# Fitting a minibinder to a helical surface of an AHH domain-containing protein

A surface that mixes hydrocarbon with charge poses a difficult chemical problem: a binder must cover the greasy side chains without stranding polar groups away from water. The site on this bacterial AHH domain-containing protein was of that kind, with Ile81, Ile88 and Leu92 lying among Gln77, Asp85, Asp87 and Lys91. All structures and outcomes here were computed by a structural model, and are plausible but untested predictions.

Target sequence: MGIKSGSKAGIKSGTTTKPNQVHHYATNKSKTYTPQLEEIANRYGLDLDDAWNKDLLPHQGRHPNAYHEYVLDSMKQFDNIAQGDKDIFLKLFDNLKNNVKSNPDMLYKDYWK

Starting binder sequence: SLDNFSLEELFEIFMTALDVAVEKRNKKAVKRILKLVVEEFVARDALKLLLEFRKKIKNKGAFGKKIIKFTDILIKDVKKEVKAEEKEENQ

Predicted structure:
Amino acid sequence: MGIKSGSKAGIKSGTTTKPNQVHHYATNKSKTYTPQLEEIANRYGLDLDDAWNKDLLPHQGRHPNAYHEYVLDSMKQFDNIAQGDKDIFLKLFDNLKNNVKSNPDMLYKDYWK
Amino acid sequence: SLDNFSLEELFEIFMTALDVAVEKRNKKAVKRILKLVVEEFVARDALKLLLEFRKKIKNKGAFGKKIIKFTDILIKDVKKEVKAEEKEENQ
């Protein structure tokens, strides 16, 4: 077994598999989606770089637009239901986090086809 | 916006939101959320799931029993609105 990736920065796992990475459920790296996600989060005083939006997951790389659309549509719905109540919004967002953790294939293109 | 999600997804989302509002004893939020629930499930002709949602609300203790009475009033009112809209469309 050899090292398949050229990147050595960040987390070391001691294996040839992908290491855990900090995953932002609502992406902070998309010119298309991040402004829209930030607009919703800001209504609740939430920052996309804070812990509510992050977990360590065994995944690296870009996620499909369909995944980002799922997160955006979900956050719009949560905002509609929560109507400014941060506790409701965050609890609903926890359901999204659990859904992604239970269905990690959602992070890949083939799940959405 | 809500049309983009399955009934099962909405069921879980609405129940989660209601649970938080009940825990906070926020009557205004409870009533608002229940109105959304009843309207959405009636509009989607999903009375069976609405009745299952109602059954699960009942299990939320003494506050849940008060909520059931309010929910039943809402169901009756929204059903009247939907039928009136259907009648106007057919005339």
């Amino acid at each position: 077994m050899g090292i398949k990736s050229g990147s050595k920065a960040g987390i070391k796992s001691g294996t040839t598999t992908k290491p855990n990475q900090v995953h932002h459920y609502a992406t902070n790296k998309s010119k298309t989606y991040t402004p829209q996600l930030e607009e919703i989060a800001n209504r609740y005083g939430l920052d996309l770089d804070d812990a509510w939006n992050k977990d360590l997951l065994p995944h690296q790389g870009r996620h499909p637009n369909a995944y980002h659309e799922y997160v955006l549509d979900s956050m719009k719905q949560f905002d509609n239901i929560a109507q400014g109540d941060k506790d409701i919004f965050l609890k609903l967002f926890d359901n999204l986090k659990n859904n992604v953790k239970s269905n990690p294939d959602m992070l890949y293109k083939d799940y959405w086809k | 916006s809500l049309d983009n999600f399955s009934l099962e997804e909405l069921f879980e989302i609405f129940m989660t939101a209601l649970d938080v509002a009940v825990e906070k004893r926020n009557k205004k939020a409870v009533k608002r959320i229940l109105k959304l629930v009843v309207e959405e499930f009636v509009a989607r002709d999903a009375l069976k799931l609405l009745l299952e949602f109602r059954k699960k609300i009942k299990n939320k203790g003494a506050f849940g029993k008060k909520i059931i009475k309010f929910t039943d009033i809402l169901i009756k009112d929204v059903k009247k609105e939907v039928k009136a809209e259907e009648k106007e469309e057919n005339q």

The 91-residue binder met the target with its N-terminal loop and first two helices. Each variant was made from, and compared with, the reference, meaning the best design up to that point.

## Leu2Glu/Leu10Pro

In the binder's N-terminal loop, Leu2 lay against target Gln77, while Leu10 in helix 1 had no lasting contact with the target. The predicted effect of replacing both was neutral, and the reference stayed. Neither new residue engaged the target. Binder Phe5 lost target Ser74, but binder Leu36 gained target Ile81, perhaps in compensation.

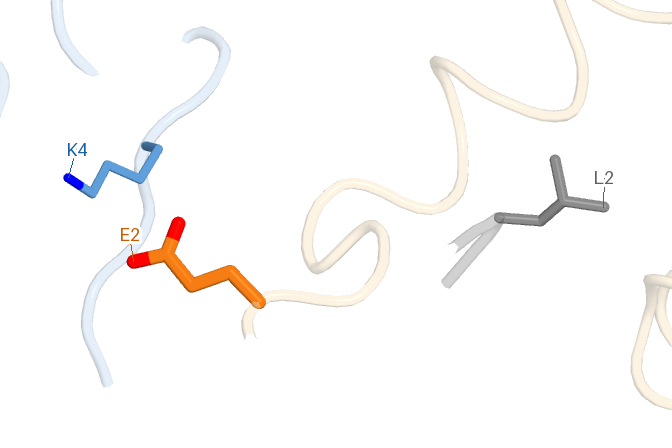
Leu2Glu near target Lys4, with the old binder laid onto the new pose; in close-ups the old side chain is gray, the new one orange and target residues blue. The close-ups each come from a single predicted structure, whose polar contacts are dashed; only those that persist from model to model count as bonds in the text.

## Leu10Ala/Phe14Gln

Binder Leu10, which made no regular contact, was changed along with Phe14, whose ring rested on target Ile81 from helix 1. The predicted effect was negligible, so neither mutation was kept. Gln14 only grazed target Gln77 and Ile81, and binder Leu2 left Gln77. New contacts may have offset this: binder Leu36 reached Ile81, and binder Glu40 hydrogen-bonded to target Asn80.

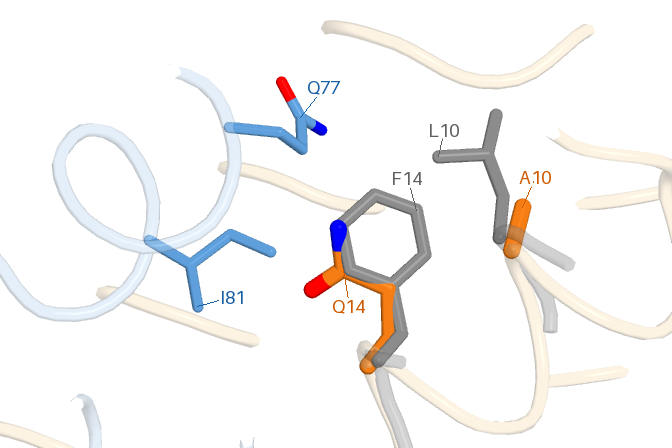
Phe14Gln and Leu10Ala, with target Gln77 and Ile81.

## Thr16Ala/Arg32Thr

Thr16 in binder helix 1 touched target Lys91 and Leu92 and hydrogen-bonded to Asn95. Arg32 in helix 2 hydrogen-bonded to the backbone of target Ile81 and leaned on Gln83. Together, the mutations had a negative predicted effect and were discarded. Ala16 retained only Lys91, Thr32 retained only Gln83, and binder Ile13 lost target Leu92. These losses apparently outweighed a new hydrogen bond from binder Asn26 to target Asp85 and contact between binder Leu36 and Ile81.

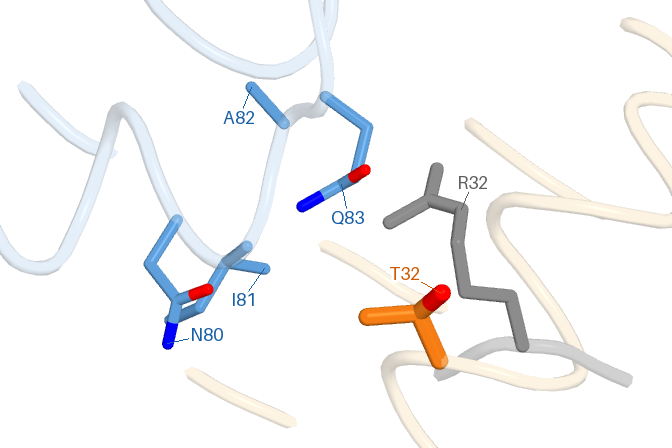
Arg32Thr, with target Asn80, Ile81, Ala82 and Gln83.

## Arg32Gln/Ile33Val

This variant shortened binder Arg32, the partner of the target Ile81 backbone, and its neighbor Ile33, which brushed target Ile81 and Ile88. The predicted effect was strongly negative, leaving the reference in place. The model could not position the binder reliably. Glutamine may have lacked arginine's reach, although trimming Ile33 could also have disturbed the helix.

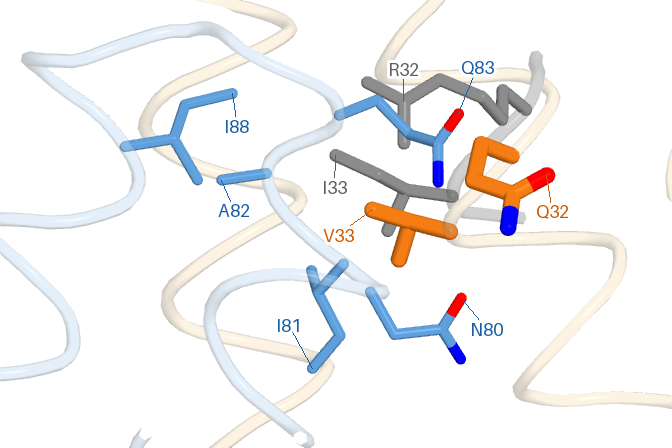
Arg32Gln and Ile33Val, with target Asn80, Ile81, Ala82, Gln83 and Ile88.

## Phe5Trp/Ala21Pro

Phe5 in the binder loop sat against target Ser74 and Gln77, and Ala21 in helix 1 lightly touched target Ile88. This pair was rejected for its strongly negative predicted effect. No dependable binding arrangement emerged. Proline lacks the backbone NH that a helix needs and was a plausible cause, but crowding by tryptophan could not be excluded.

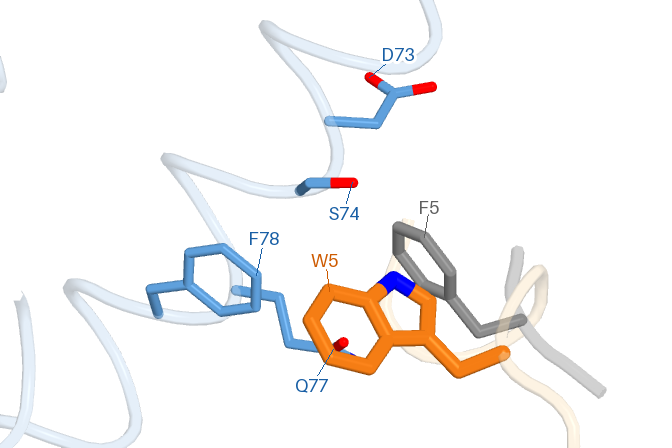
Phe5Trp near target Asp73, Ser74, Gln77 and Phe78, with the variant laid onto the earlier design's pose.

## Phe5Asn/Arg32Thr

Here the binder's Phe5 ring, beside target Ser74 and Gln77, was replaced together with Arg32, which met target Ile81 and Gln83. The predicted effect was neutral, and the reference was unchanged. Asn5 skimmed Gln77, and Thr32 kept only Gln83; the contacts did not explain why these losses were tolerated. Since Arg32Thr appeared in both, the comparison with Thr16Ala/Arg32Thr pointed toward Thr16Ala as the earlier liability.

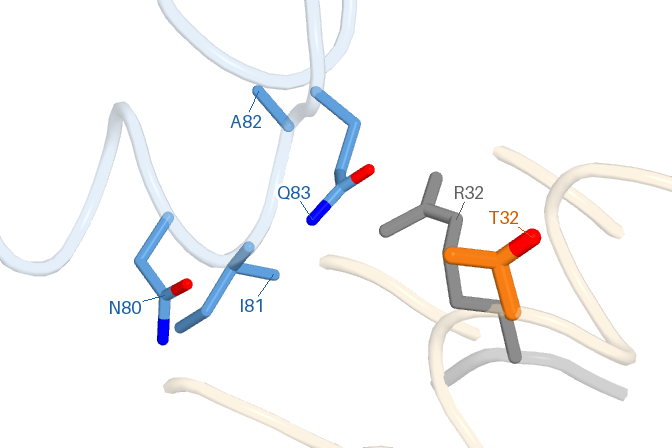
Arg32Thr, with target residues Asn80 through Gln83.

## Phe14Pro/Lys24Ser

Both positions lay in binder helix 1, where Phe14 covered target Ile81 and Lys24 formed salt bridges with target Asp85 and Asp87. The predicted effect was severely negative, and the variant was dropped. Neither replacement held a contact, and binder Leu2 lost target Gln77. Because glutamine had been tolerated at position 14, helix distortion by proline seemed likelier than loss of the ring, with the missing salt bridges possibly adding to the cost.

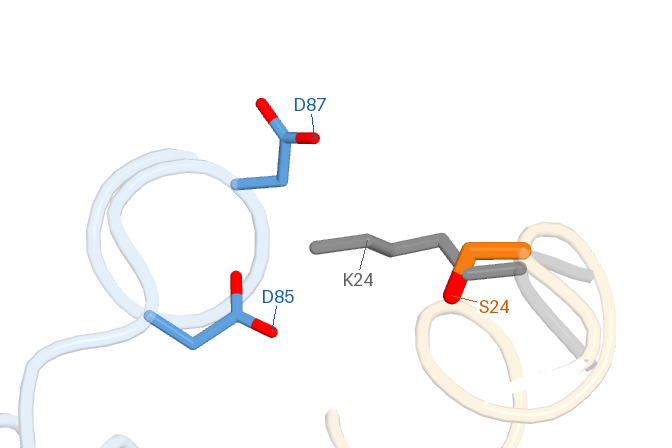
Lys24Ser, with target Asp85 and Asp87.

## Lys24Gln/Leu36Met

Binder Lys24 paired with target Asp85 and Asp87, while Leu36 in helix 2 only just reached target Asn80 and Ile81. The predicted effect was positive, and this variant became the reference. Gln24 traded the salt bridges for a hydrogen bond to Asp85, and Met36 settled against Asn80 and Ile81. Methionine's longer, flexible chain probably filled that space better, though the two mutations were not tested separately.

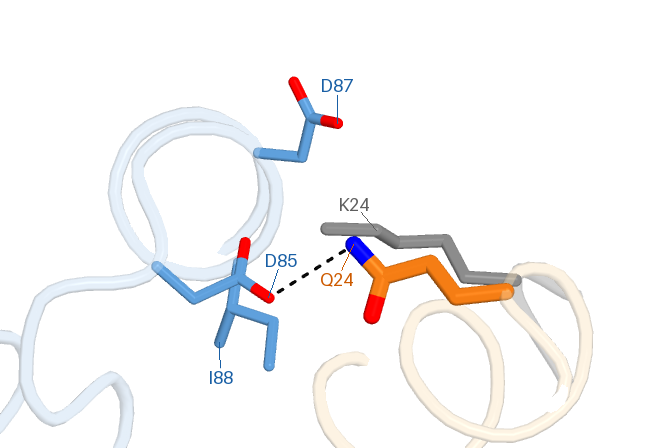
Lys24Gln, with target Asp85, Asp87 and Ile88.

## Ser1Gln/Ala17Trp

The binder's terminal Ser1 grazed target Gln77, and the methyl group of Ala17 in helix 1 met target Leu92. Enlarging both produced a large negative predicted effect, so the reference stood. The binder's placement became uncertain. A chain end usually accommodates substitutions, which made an indole forced into alanine's space the likelier problem.

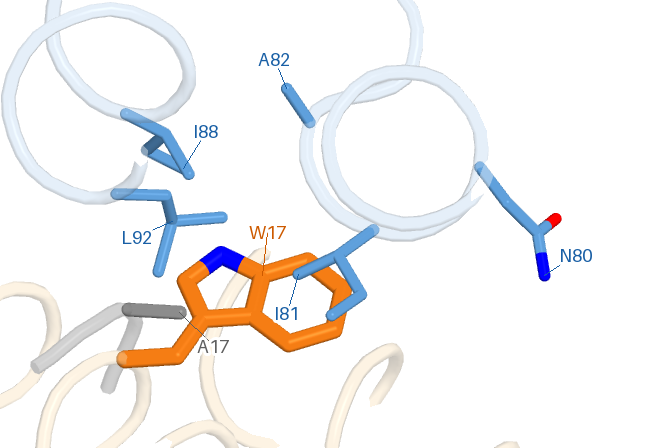
Ala17Trp near target Asn80, Ile81, Ala82, Ile88 and Leu92, with the variant laid onto the earlier design's pose.

## Ala17Val/Arg32Gly

Binder Ala17, against target Leu92, was mutated along with Arg32, which contacted target Ile81 and Gln83. The predicted effect was sharply negative, and neither change was retained. The model found no convincing complex. Even valine may have been too bulky at position 17, but glycine also removed a whole side chain and tends to destabilize helices.

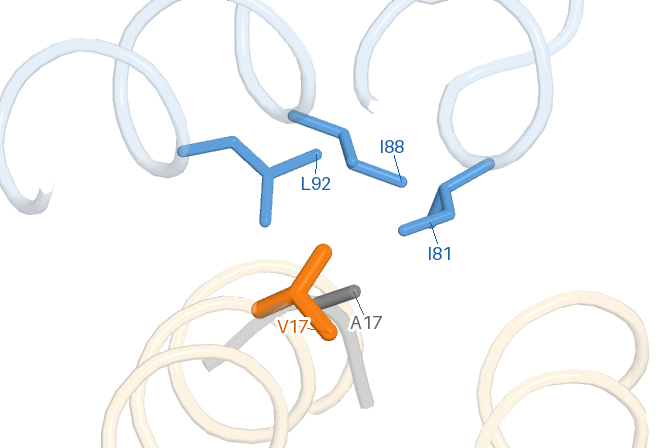
Ala17Val, with target Ile81, Ile88 and Leu92.

## Asn4His/Val20Phe

Asn4 in the binder loop touched target Asp73, and Val20 in helix 1 nestled against target Asp87, Ile88 and Lys91. A negative predicted effect ruled this variant out. His4 hydrogen-bonded to Asp73 and Phe20 kept valine's partners, but binder Ile13 lost target Leu92 and binder Gln24 lost its bond to target Asp85. Losses on either side of position 20 suggested that the ring had nudged helix 1 away.

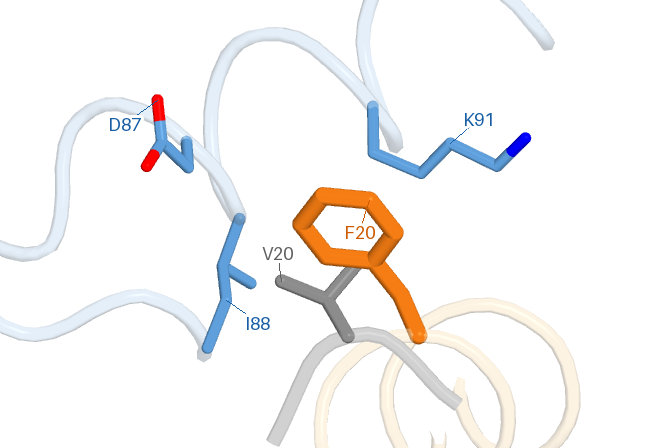
Val20Phe, with target Asp87, Ile88 and Lys91.

## Gln24Met/Arg32Gln

Binder Gln24 hydrogen-bonded to target Asp85, and Arg32 to the backbone of target Ile81. For this pair the predicted effect was strongly negative, and the reference remained. No trustworthy placement was obtained. Methionine could not replace the bond to Asp85, and Arg32Gln had now appeared in two such outcomes. Since the shorter threonine had been tolerated at position 32, length alone could not be the explanation.

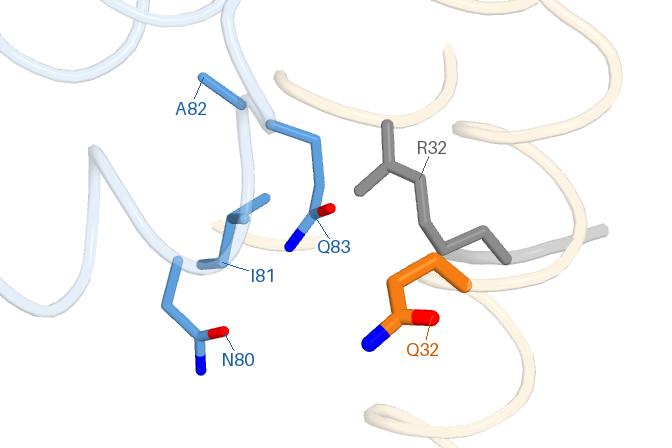
Arg32Gln, with target Asn80, Ile81, Ala82 and Gln83.

## Leu2Phe/Asn4Ile

In the reference's N-terminal loop, Leu2 now made only glancing contact with target Gln77, and Asn4 rested on target Asp73. The mutations had a positive predicted effect and were both carried forward. Phe2 lay across target Gln77 and Ile81, while Ile4 met Asp73 and Ser74. The more hydrophobic loop probably buried more of the target helix, including the carbon portions of its polar side chains.

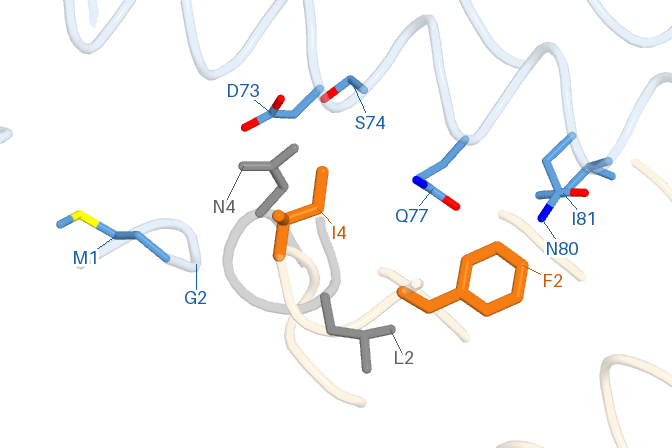
Asn4Ile and Leu2Phe, with target Met1, Gly2, Asp73, Ser74, Gln77, Asn80 and Ile81.

## Gln24Lys/Ile57Val

Binder Gln24, hydrogen-bonded to target Asp85, was returned to lysine, and Ile57 in helix 3, which had no persistent target contact, was shortened. The predicted effect was essentially nil, so the reference kept Gln24 and Ile57. Lys24 restored salt bridges to target Asp85 and Asp87, while Val57 stayed out of the interface. Either polar residue thus seemed adequate at position 24, hinting that Met36 had supplied the earlier gain.

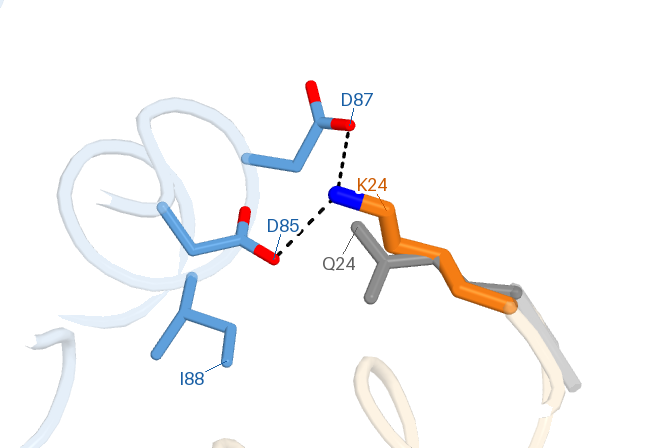
Gln24Lys, with target Asp85, Asp87 and Ile88.

## Phe5Tyr/Glu39Lys

Binder Phe5 contacted target Ser74 and Gln77, whereas Glu39 in helix 2 had no regular partner on the target. With a positive predicted effect, this variant became the new reference. Tyr5 preserved both ring contacts and added a hydrogen bond to Ser74, a plausible source of the gain. Lys39 formed no stable contact, although the charge reversal might have acted at longer range.

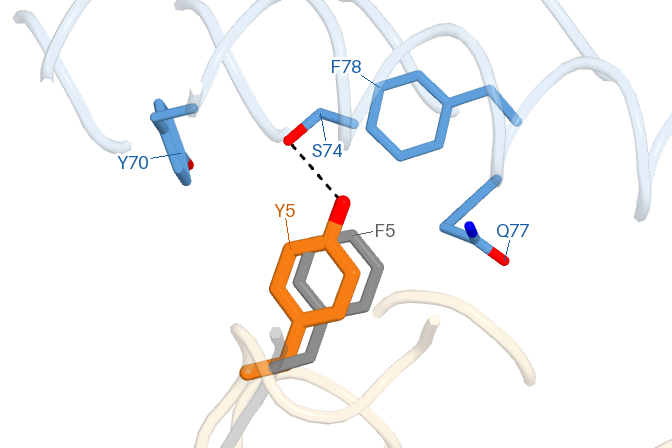
Phe5Tyr, with target Tyr70, Ser74, Gln77 and Phe78.

## Phe2Asn/Met36Tyr

Both binder residues touched target Ile81, with Phe2 also covering Gln77 and Met36 also covering Asn80. The predicted effect was negative, and the variant was set aside. Asn2 disengaged and Tyr36 kept only Ile81. Binder Tyr5 also lost Gln77, and binder Ile13 lost target Phe78. This thinner packing probably outweighed a new hydrogen bond from binder Arg32 to the backbone of target Ala82.

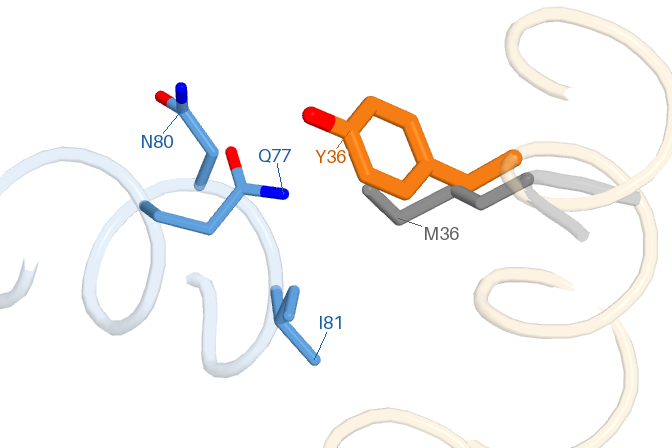
Met36Tyr, with target Gln77, Asn80 and Ile81.

## Ile4Phe/Arg32Ala

Binder Ile4 sat on target Asp73, and Arg32 still engaged the target Ile81 backbone and Gln83. Changing them gave a negative predicted effect, and the reference held. Phe4 reached target Glu69, Tyr70, Asp73 and Trp112, but Ala32 lost hold of the target. Binder Tyr5 shifted its packing from target Ser74 and Gln77 to Tyr70, and binder Ile13 lost target Leu92. The larger ring may have gained its contacts by drawing the loop out of position.

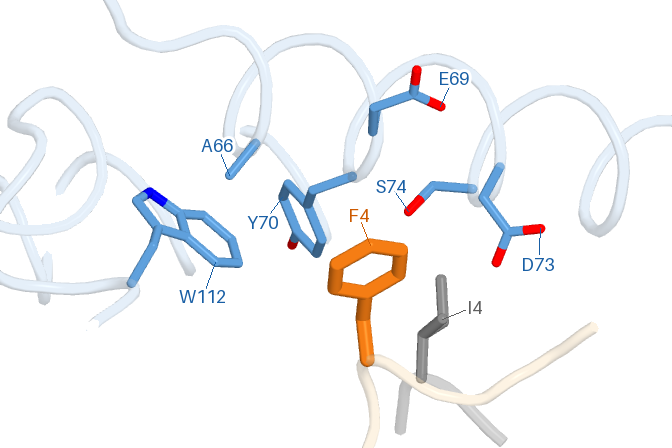
Ile4Phe, with target Ala66, Glu69, Tyr70, Asp73, Ser74 and Trp112.

## Phe2Trp/Val20Asn

Binder Phe2 spanned target Gln77 and Ile81, and Val20 fitted against target Asp87, Ile88 and Lys91. The predicted effect was heavily negative, and neither mutation was adopted. The model could not settle on a bound arrangement. Asparagine placed a polar amide beside hydrophobic Ile88, and tryptophan may have been too large; either could have been responsible.

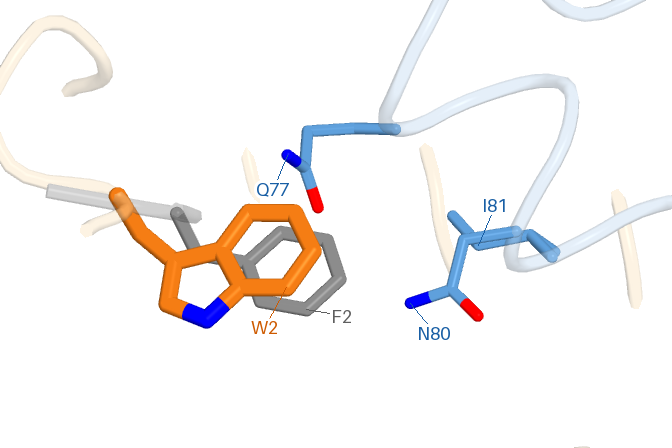
Phe2Trp near target Gln77, Asn80 and Ile81, with the variant laid onto the earlier design's pose.

## The final design

The best design carried Leu2Phe/Asn4Ile/Phe5Tyr/Lys24Gln/Leu36Met/Glu39Lys. Relative to the start, the combined predicted effect was strongly positive, and the interface was modelled with confidence.

Final binder sequence: SFDIYSLEELFEIFMTALDVAVEQRNKKAVKRILKMVVKEFVARDALKLLLEFRKKIKNKGAFGKKIIKFTDILIKDVKKEVKAEEKEENQ

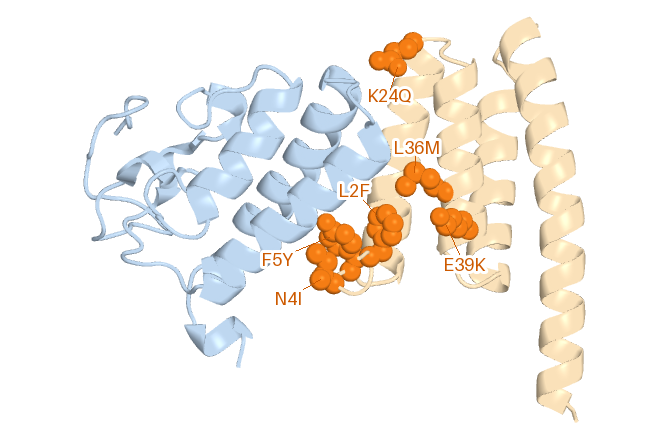
The whole final complex, with the target pale blue, the binder pale orange and side chains that differ from the start as orange spheres.

## What this target wants from a binder

The predictions favored a closely fitted helix 1, with binder Ile13 against target Phe78 and Leu92, Phe14 on Ile81, a small Ala17 on Leu92, and a compact, hydrophobic Val20 beside Ile88. Polar binder residues bordered this patch: Thr16 bonded to target Asn95, glutamine or lysine at position 24 met Asp85, and Arg32 bonded to the Ile81 backbone, although threonine there was tolerated once.

The predicted gains came around the edges. The binder loop did best with an aromatic Phe2 over target Gln77 and Ile81, an aliphatic Ile4 on Asp73, and Tyr5 bonded to Ser74, while a flexible Met36 in helix 2 covered Asn80 and Ile81.

Because mutations came in pairs, individual blame remained uncertain. The predictions nevertheless argued against proline at binder positions 14 and 21, added bulk at 17 or 20, a polar residue at 20, tryptophan in the N-terminal loop, removal of hydrogen-bonding groups at 16 or 24, and glutamine, glycine or alanine at 32.